# Side-chain replacements in a nanobody against a DUF3052 protein

The starting design was a nanobody (VHH) of 113 residues, modelled against a largely helical patch of a DUF3052 domain-containing protein from an Actinomycetota bacterium.

Target sequence: MVAERGLYSGTPLVKKLGIDEGDAVGLGHPPDGFVETLGALPSSVRLVDARTPMWDVSVLFCVTHEDLTDALVSAIEKLPAAGAVWIAWPKKSSGVATELTFDDVQQAGLEYGLVDNKICAIDETWSGLRFVVRQQDRSAWPR

Starting nanobody: DVQLQASGGGSVQAGGSLRLSCVASQNVSDFLLLGWYRQVPGSQRERVALIHIKIIHYAGSVEGRFTISRDNAKNSIYLQMNNLKPEDSAVYYCRAQNAGDYWGQGTQVTVSS

Every structure here was computed, and every outcome is a prediction drawn from a modelled interface, with nothing measured. Residues are numbered sequentially along each chain, without an antibody numbering scheme.

Much of the nanobody's contact surface gathered around target Glu77. Binder Arg47 and Arg95 formed salt bridges with it, Tyr37 made a hydrogen bond, and Leu33 and Leu50 lay against it. In the binder's CDR2 loop, His52 touched target Ile76 and Trp141 and hydrogen-bonded to the backbone of target Tyr112, while Ile55 and His57 rested on target Tyr112 and Val73, respectively. Binder Leu32 in CDR1, with Gln97 and Ala99 in CDR3, met the target stretch from Ala140 to Pro142.

A script chose the replacements. Each variant was built from and compared with the parent, meaning the best design up to that point.

## I55F and N98T

The first variant put an aromatic ring at binder Ile55, which lay against target Tyr112, and a threonine at binder Asn98, which only grazed target Ala140, Trp141 and Pro142. It ranked lower than the parent. No reliable pose emerged, so the new contacts were unknown. The ring may have been too bulky, although the threonine could also have been responsible.

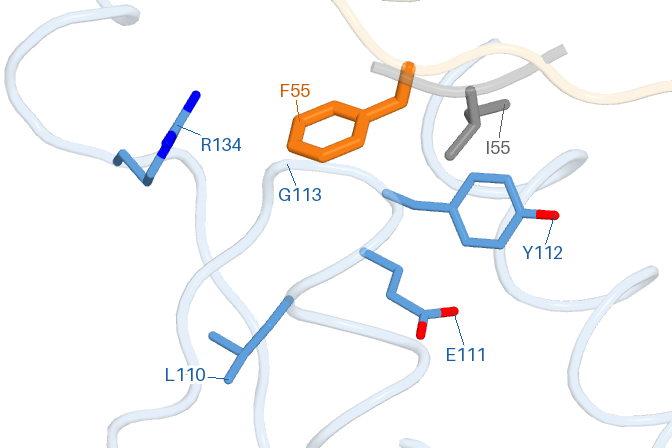
I55F is shown near target Glu111, Tyr112 and Gly113, with the old side chain in gray, the new one in orange and target residues in blue. The close-ups each come from a single predicted structure, whose polar contacts are dashed; the discussion ignores those that don't recur across predictions.

## L33R and H52W

Binder Leu33, in contact with target Glu77, became arginine. Binder His52, which touched target Ile76 and Trp141 and bonded to the Tyr112 backbone, became tryptophan. The pair was predicted to be very harmful, and the nanobody could not be placed with confidence. An arginine near a glutamate can look attractive, but this glutamate already had arginine partners, and either larger side chain may have crowded the site.

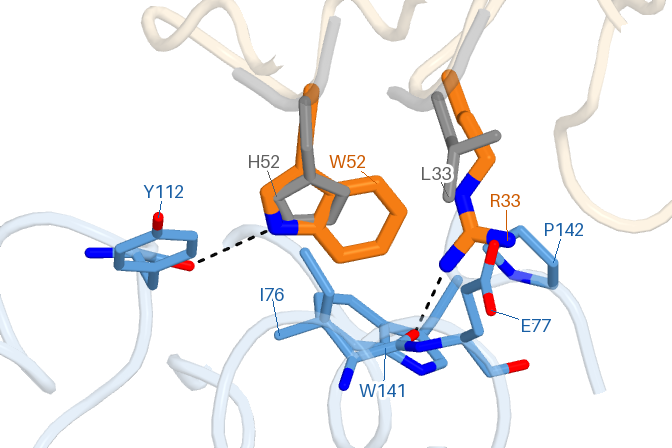
H52W and L33R appear with target Ile76, Glu77, Tyr112 and Trp141.

## H57I and N98Y

Isoleucine replaced binder His57, which rested on target Val73, and tyrosine replaced binder Asn98 at the fringe of target residues 140 to 142. This variant ranked below the parent and had no dependable pose. Isoleucine is a reasonable neighbour for valine, but it lacks histidine's flat, polar ring. That difference, or the added bulk at position 98, might have accounted for the loss.

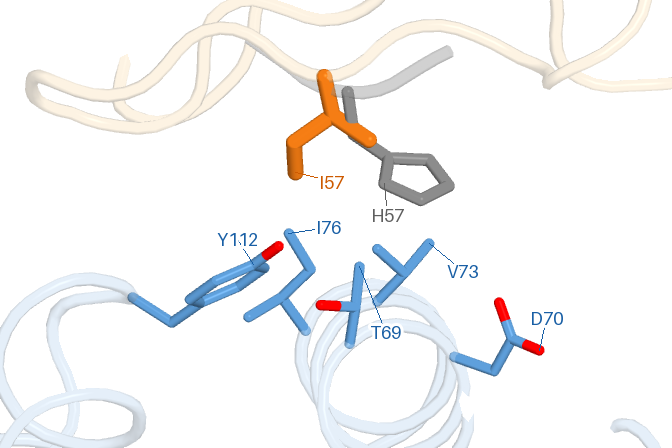
H57I is drawn with target Thr69, Asp70 and Val73.

## Q97Y and A99L

Both replacements enlarged side chains in the binder's CDR3, where Gln97 touched target Pro142 and Ala99 shared a backbone-to-backbone hydrogen bond with target Ala140. The result ranked far lower, and its binding geometry was uncertain. Leucine has the same backbone groups as alanine, but such a bond needs the chains to approach closely, which bulkier side chains may have prevented.

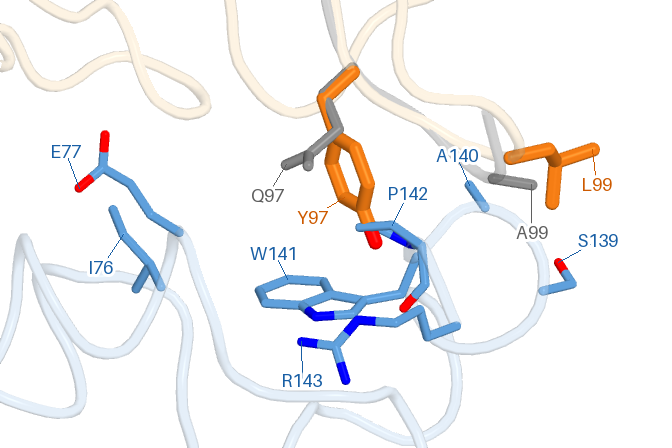
Q97Y and A99L are overlaid on the parent's pose, near target Ala140, Trp141 and Pro142.

## L50V and N98L

Binder Leu50, lying against target Glu77, was shortened to valine, and binder Asn98, in glancing contact with target residues 140 to 142, became leucine. These replacements were predicted to do substantial harm. With no trustworthy pose, contacts could not explain why. Valine branches closer to the backbone and reaches less far than leucine, so even this conservative change may have loosened the packing.

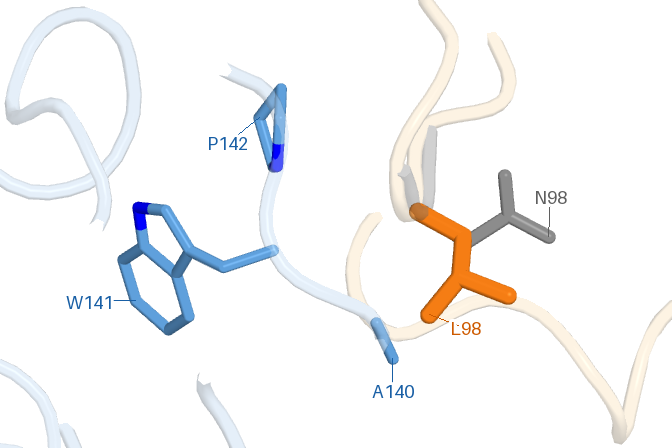
N98L is superimposed on the parent's pose beside target Ala140, Trp141 and Pro142.

## R95Y and Q97N

Tyrosine took the place of binder Arg95, a salt-bridge partner of target Glu77, while binder Gln97, on target Pro142, was shortened to asparagine. The variant fell far below the parent, and no convincing complex was obtained. Tyrosine cannot supply a positive charge, which made the loss of the salt bridge a plausible cause, though the shorter reach at position 97 may have contributed.

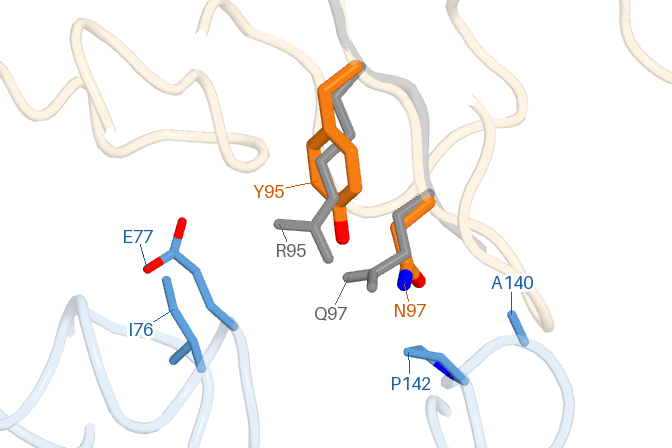
Q97N and R95Y are laid onto the parent's pose with target Ile76, Glu77 and Pro142.

## H52Y and I53R

Binder His52, which met target Ile76, Trp141 and the Tyr112 backbone, became tyrosine. Its neighbour Ile53, which only brushed target Gly113 and Asp137, became arginine. This variant ranked higher and became the parent, carrying both replacements forward.

Binder Tyr52 kept the hydrogen bond to the target backbone and packed against target Ile76 and Tyr112, while Arg53 settled on target Gly113. Elsewhere, binder His57 gained a hydrogen bond to target Asp70, and binder Leu32 lost contact with target Ala140. Tyrosine probably suited the site because it combines a ring for packing with a hydroxyl for bonding. Arginine also brought positive charge toward an acidic residue, so neither replacement could take sole credit.

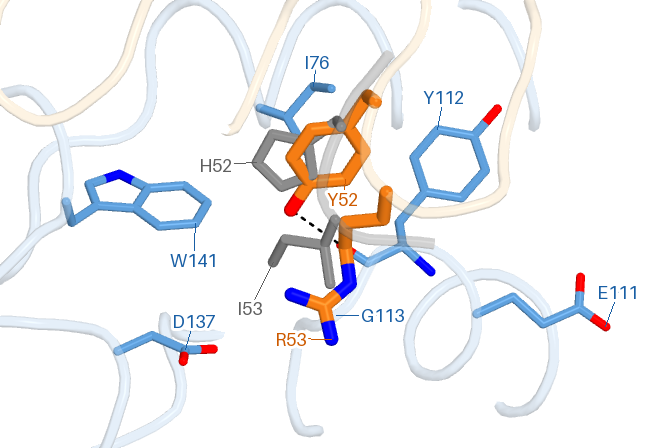
H52Y and I53R are shown among target Ile76, Tyr112, Gly113 and Asp137.

## L50G and H57W

Binder Leu50 became glycine and binder His57 became tryptophan. In the new parent both touched target Val73, and the histidine also bonded to target Asp70. The combination was predicted to be strongly harmful and gave no reliable pose. Removing the leucine side chain could have left a cavity, while tryptophan may not have fitted the space used by histidine.

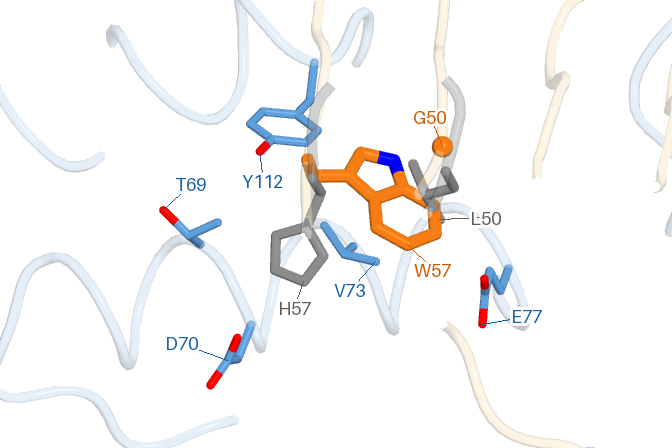
H57W and L50G appear near target Asp70, Val73 and Glu77.

## L50Y and Y52F

Here binder Leu50, next to target Val73, grew into tyrosine. Binder Tyr52, which packed with target Ile76 and Tyr112 and bonded to the latter's backbone, became phenylalanine. The variant ranked much lower, with its placement unresolved. Crowding at position 50 and removal of the hydroxyl at position 52 were both credible explanations.

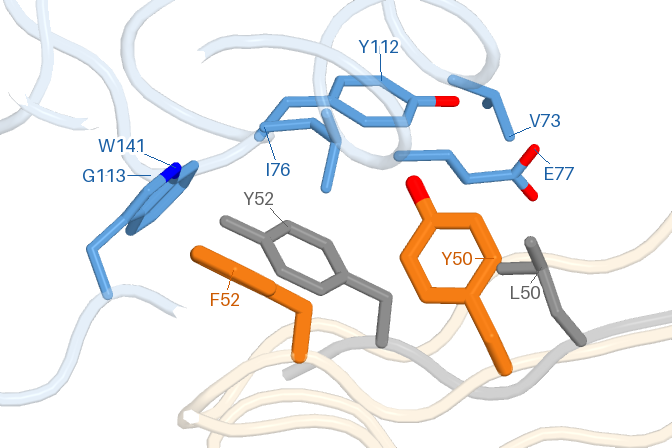
Y52F and L50Y are drawn with target Val73, Ile76, Glu77 and Tyr112.

## L33Y and I55W

Large aromatics replaced binder Leu33, now only skimming target Ile76 and Glu77, and binder Ile55, still against target Tyr112. The ranking dropped sharply, and no pose could be trusted. Enlargement at each position had also accompanied an earlier loss, suggesting limited room. A residue in light contact does not necessarily have space to grow.

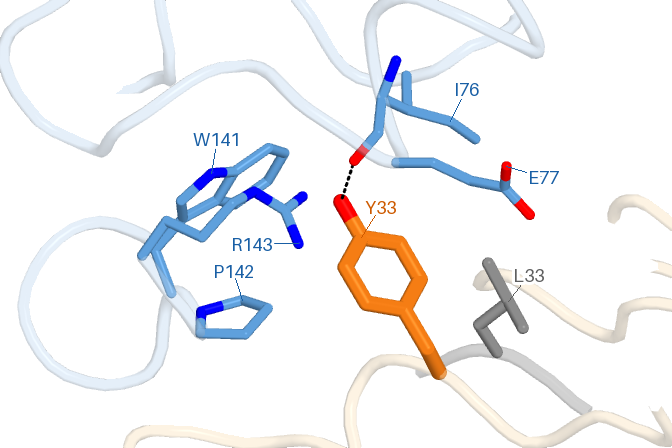
L33Y is shown beside target Ile76, Glu77, Trp141 and Pro142.

## L32F and Q97K

Phenylalanine replaced binder Leu32, which touched target Trp141, and lysine replaced binder Gln97, which touched target Pro142. The pair was predicted to be helpful, and both joined Tyr52 and Arg53 in the parent.

Binder Phe32 spread across target Ala140, Trp141 and Pro142. Binder Lys97 kept the proline contact and added a hydrogen bond to the backbone of target Glu77. Binder Leu33 and Tyr52 also gained packing with target Glu77 and Trp141, respectively, although His57 lost its bond to target Asp70. The broad ring likely matched this nonpolar stretch, and lysine's long chain could bring a donor to a backbone carbonyl. Their separate contributions remained unknown.

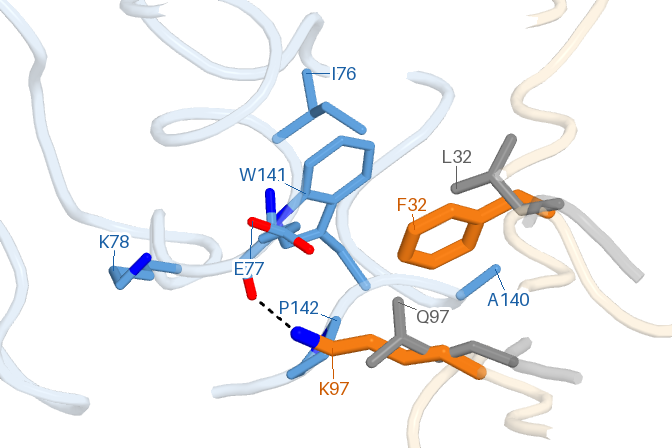
L32F and Q97K appear with target Glu77, Ala140, Trp141 and Pro142.

## V28I and D30N

In the binder's CDR1, Val28 became isoleucine and Asp30 became asparagine. Neither original residue had a lasting contact with the target. The replacements were predicted to be harmless, ranking about level with the parent, and were not kept.

The new side chains did not engage the target either. Binder His57 regained its bond to target Asp70, while binder Arg53 lost its packing on target Gly113 and binder Ala99 its bond to target Ala140. These indirect changes may have roughly cancelled.

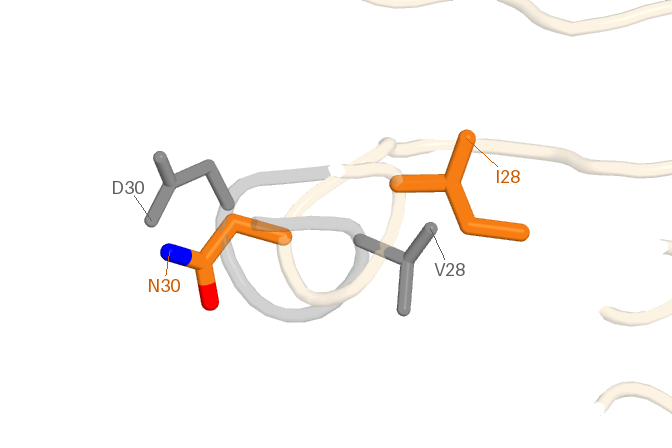
V28I and D30N are shown with no target residue near enough to draw.

## R53L and N98Y

In the parent, binder Arg53 lay on target Gly113 and by now also formed a salt bridge with target Asp137. It became leucine, while binder Asn98, at the margin of target residues 140 to 142, became tyrosine. This variant ranked far lower. Neither new residue held a steady contact, suggesting that a useful charge pair had been given up with nothing gained from the tyrosine.

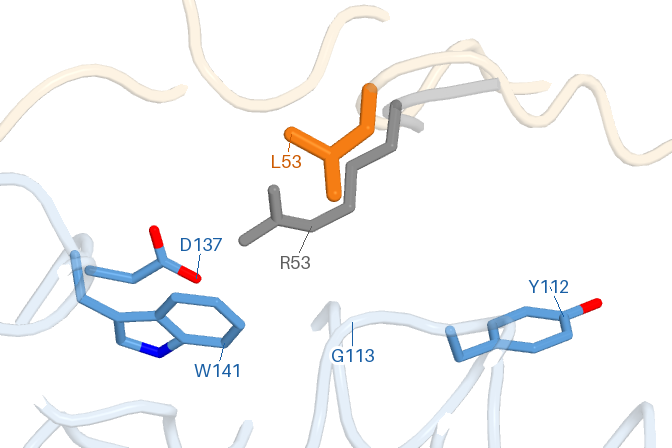
R53L is drawn near target Tyr112, Gly113 and Asp137.

## I55V and R95A

Binder Ile55, on target Tyr112, was trimmed to valine, and binder Arg95, paired with target Glu77, was cut back to alanine. The predicted harm was large.

Binder Val55 still reached target Tyr112, but Ala95 made no persistent contact, and binder Leu33 and Leu50 both lost their packing on target Glu77. This pointed to R95A as the likelier cause: the arginine may have held the glutamate in position for its other neighbours.

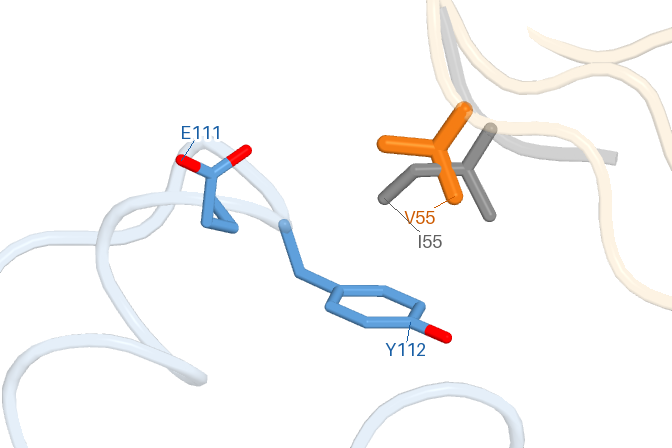
I55V appears beside target Glu111 and Tyr112.

## Y52F and K97D

Binder Tyr52, nestled among target Ile76, Tyr112 and Trp141 and bonded to the Tyr112 backbone, became phenylalanine. Binder Lys97, which touched target Pro142 and bonded to the Glu77 backbone, became aspartate. Together they ranked far below the parent.

Binder Phe52 retained target Ile76 and Trp141 but lost Tyr112. Binder Asp97 stayed on the proline and exchanged the backbone bond for a salt bridge with target Arg143, which now lay close to the like-charged binder Arg95. Binder Arg53 also lost its packing on target Gly113, and Ala99 its bond to target Ala140. The new salt bridge apparently could not repay these costs.

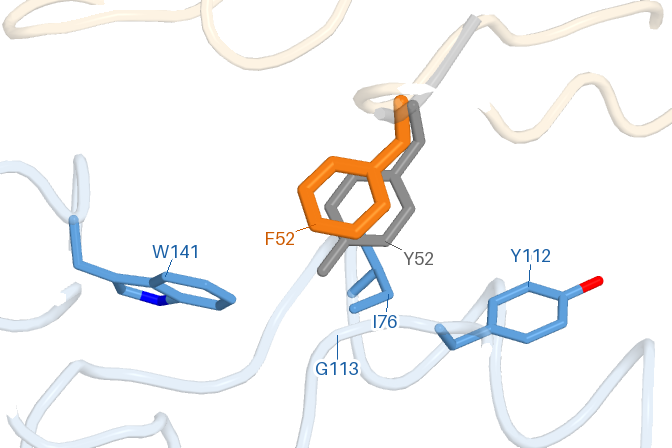
Y52F is shown with target Ile76, Tyr112, Gly113 and Trp141.

## Y52F and K97R

Phenylalanine again replaced binder Tyr52, the hydrogen-bond partner of target Tyr112. This time binder Lys97, in contact with target Glu77 and Pro142, became arginine. The variant ranked lower than the parent.

Binder Arg97 bonded to the backbones of target Ile76 and Glu77 and kept the proline contact. Binder Phe52 again lost target Tyr112, and Arg53 slipped off target Gly113, so the missing hydroxyl was the likelier liability. Because this variant and the previous one differed only at position 97, the smaller loss here favored arginine over aspartate, probably because it can donate hydrogen bonds to carbonyls.

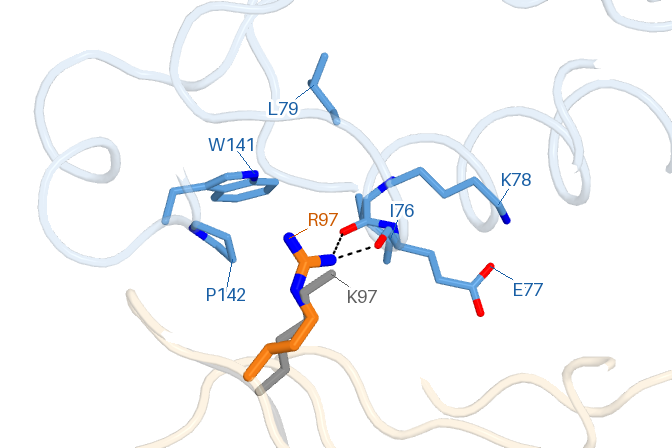
K97R is drawn among target Ile76, Glu77, Lys78 and Pro142.

## V28I and S29N

Binder Val28 became isoleucine and binder Ser29 became asparagine, at CDR1 positions with no sustained target contact. The variant ranked higher, and both replacements were kept.

Neither new residue made a steady contact, so the contacts did not explain the gain. An effect on loop shape was possible. V28I had brought no improvement alongside D30N, which hinted at a role for S29N, but that replacement was never tested alone.

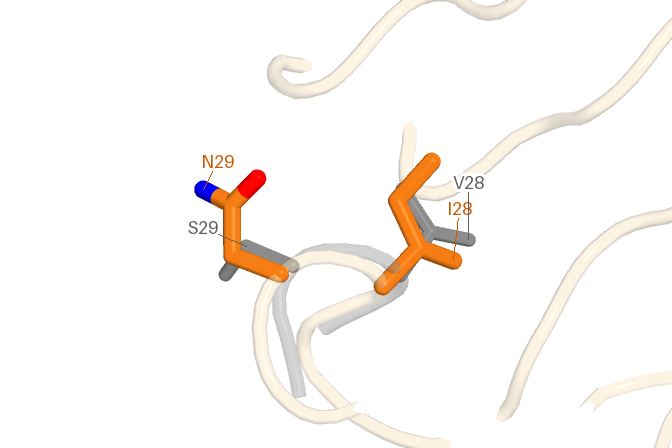
V28I and S29N appear without target residues, none being close enough to draw.

## The final design

That variant was the best overall and ranked far higher than the start. It carried V28I, S29N, L32F, H52Y, I53R and Q97K, and its interface was predicted with confidence.

Final nanobody: DVQLQASGGGSVQAGGSLRLSCVASQNINDFFLLGWYRQVPGSQRERVALIYRKIIHYAGSVEGRFTISRDNAKNSIYLQMNNLKPEDSAVYYCRAKNAGDYWGQGTQVTVSS

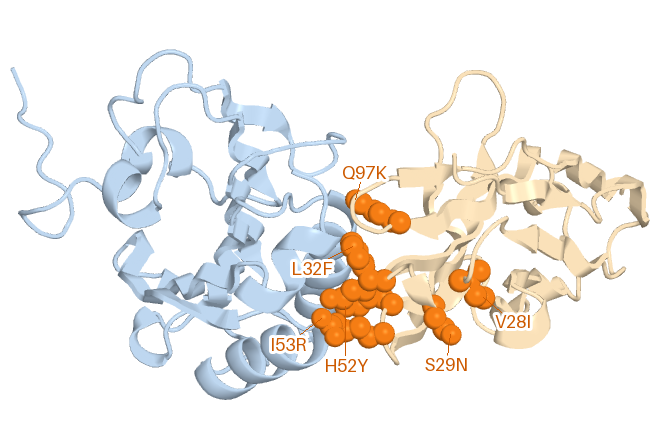
The whole final complex is shown with the target in pale blue, the binder in pale orange and the side chains that differ from the start as orange spheres.

## What this target wants from a binder

The predictions favored surrounding target Glu77 with positive charge from binder Arg47 and Arg95, a hydrogen bond from Tyr37, and leucine-sized packing at positions 33 and 50. At binder position 52 they favored tyrosine, whose ring met target Ile76 and Trp141 and whose hydroxyl appeared to secure the bond to the target Tyr112 backbone. Beside it, an arginine at position 53 paired with target Asp137.

Along target Ala140 to Pro142, the preferred binder offered phenylalanine at position 32, a long, positively charged donor at 97 that also reached the target Glu77 backbone, and a small alanine at 99 bonding through its own backbone. Binder Ile55 and His57 completed the packing on target Tyr112 and Val73.

The predictions disfavored variants that removed binder Arg53, Arg95 or the Tyr52 hydroxyl, put an acid at 97, resized Leu50, or added bulk at 33, 55, 57 or 99. Every variant that replaced binder Asn98 also ranked lower, despite its marginal contact. Since replacements always came in pairs, most of these single-position preferences remain inferences.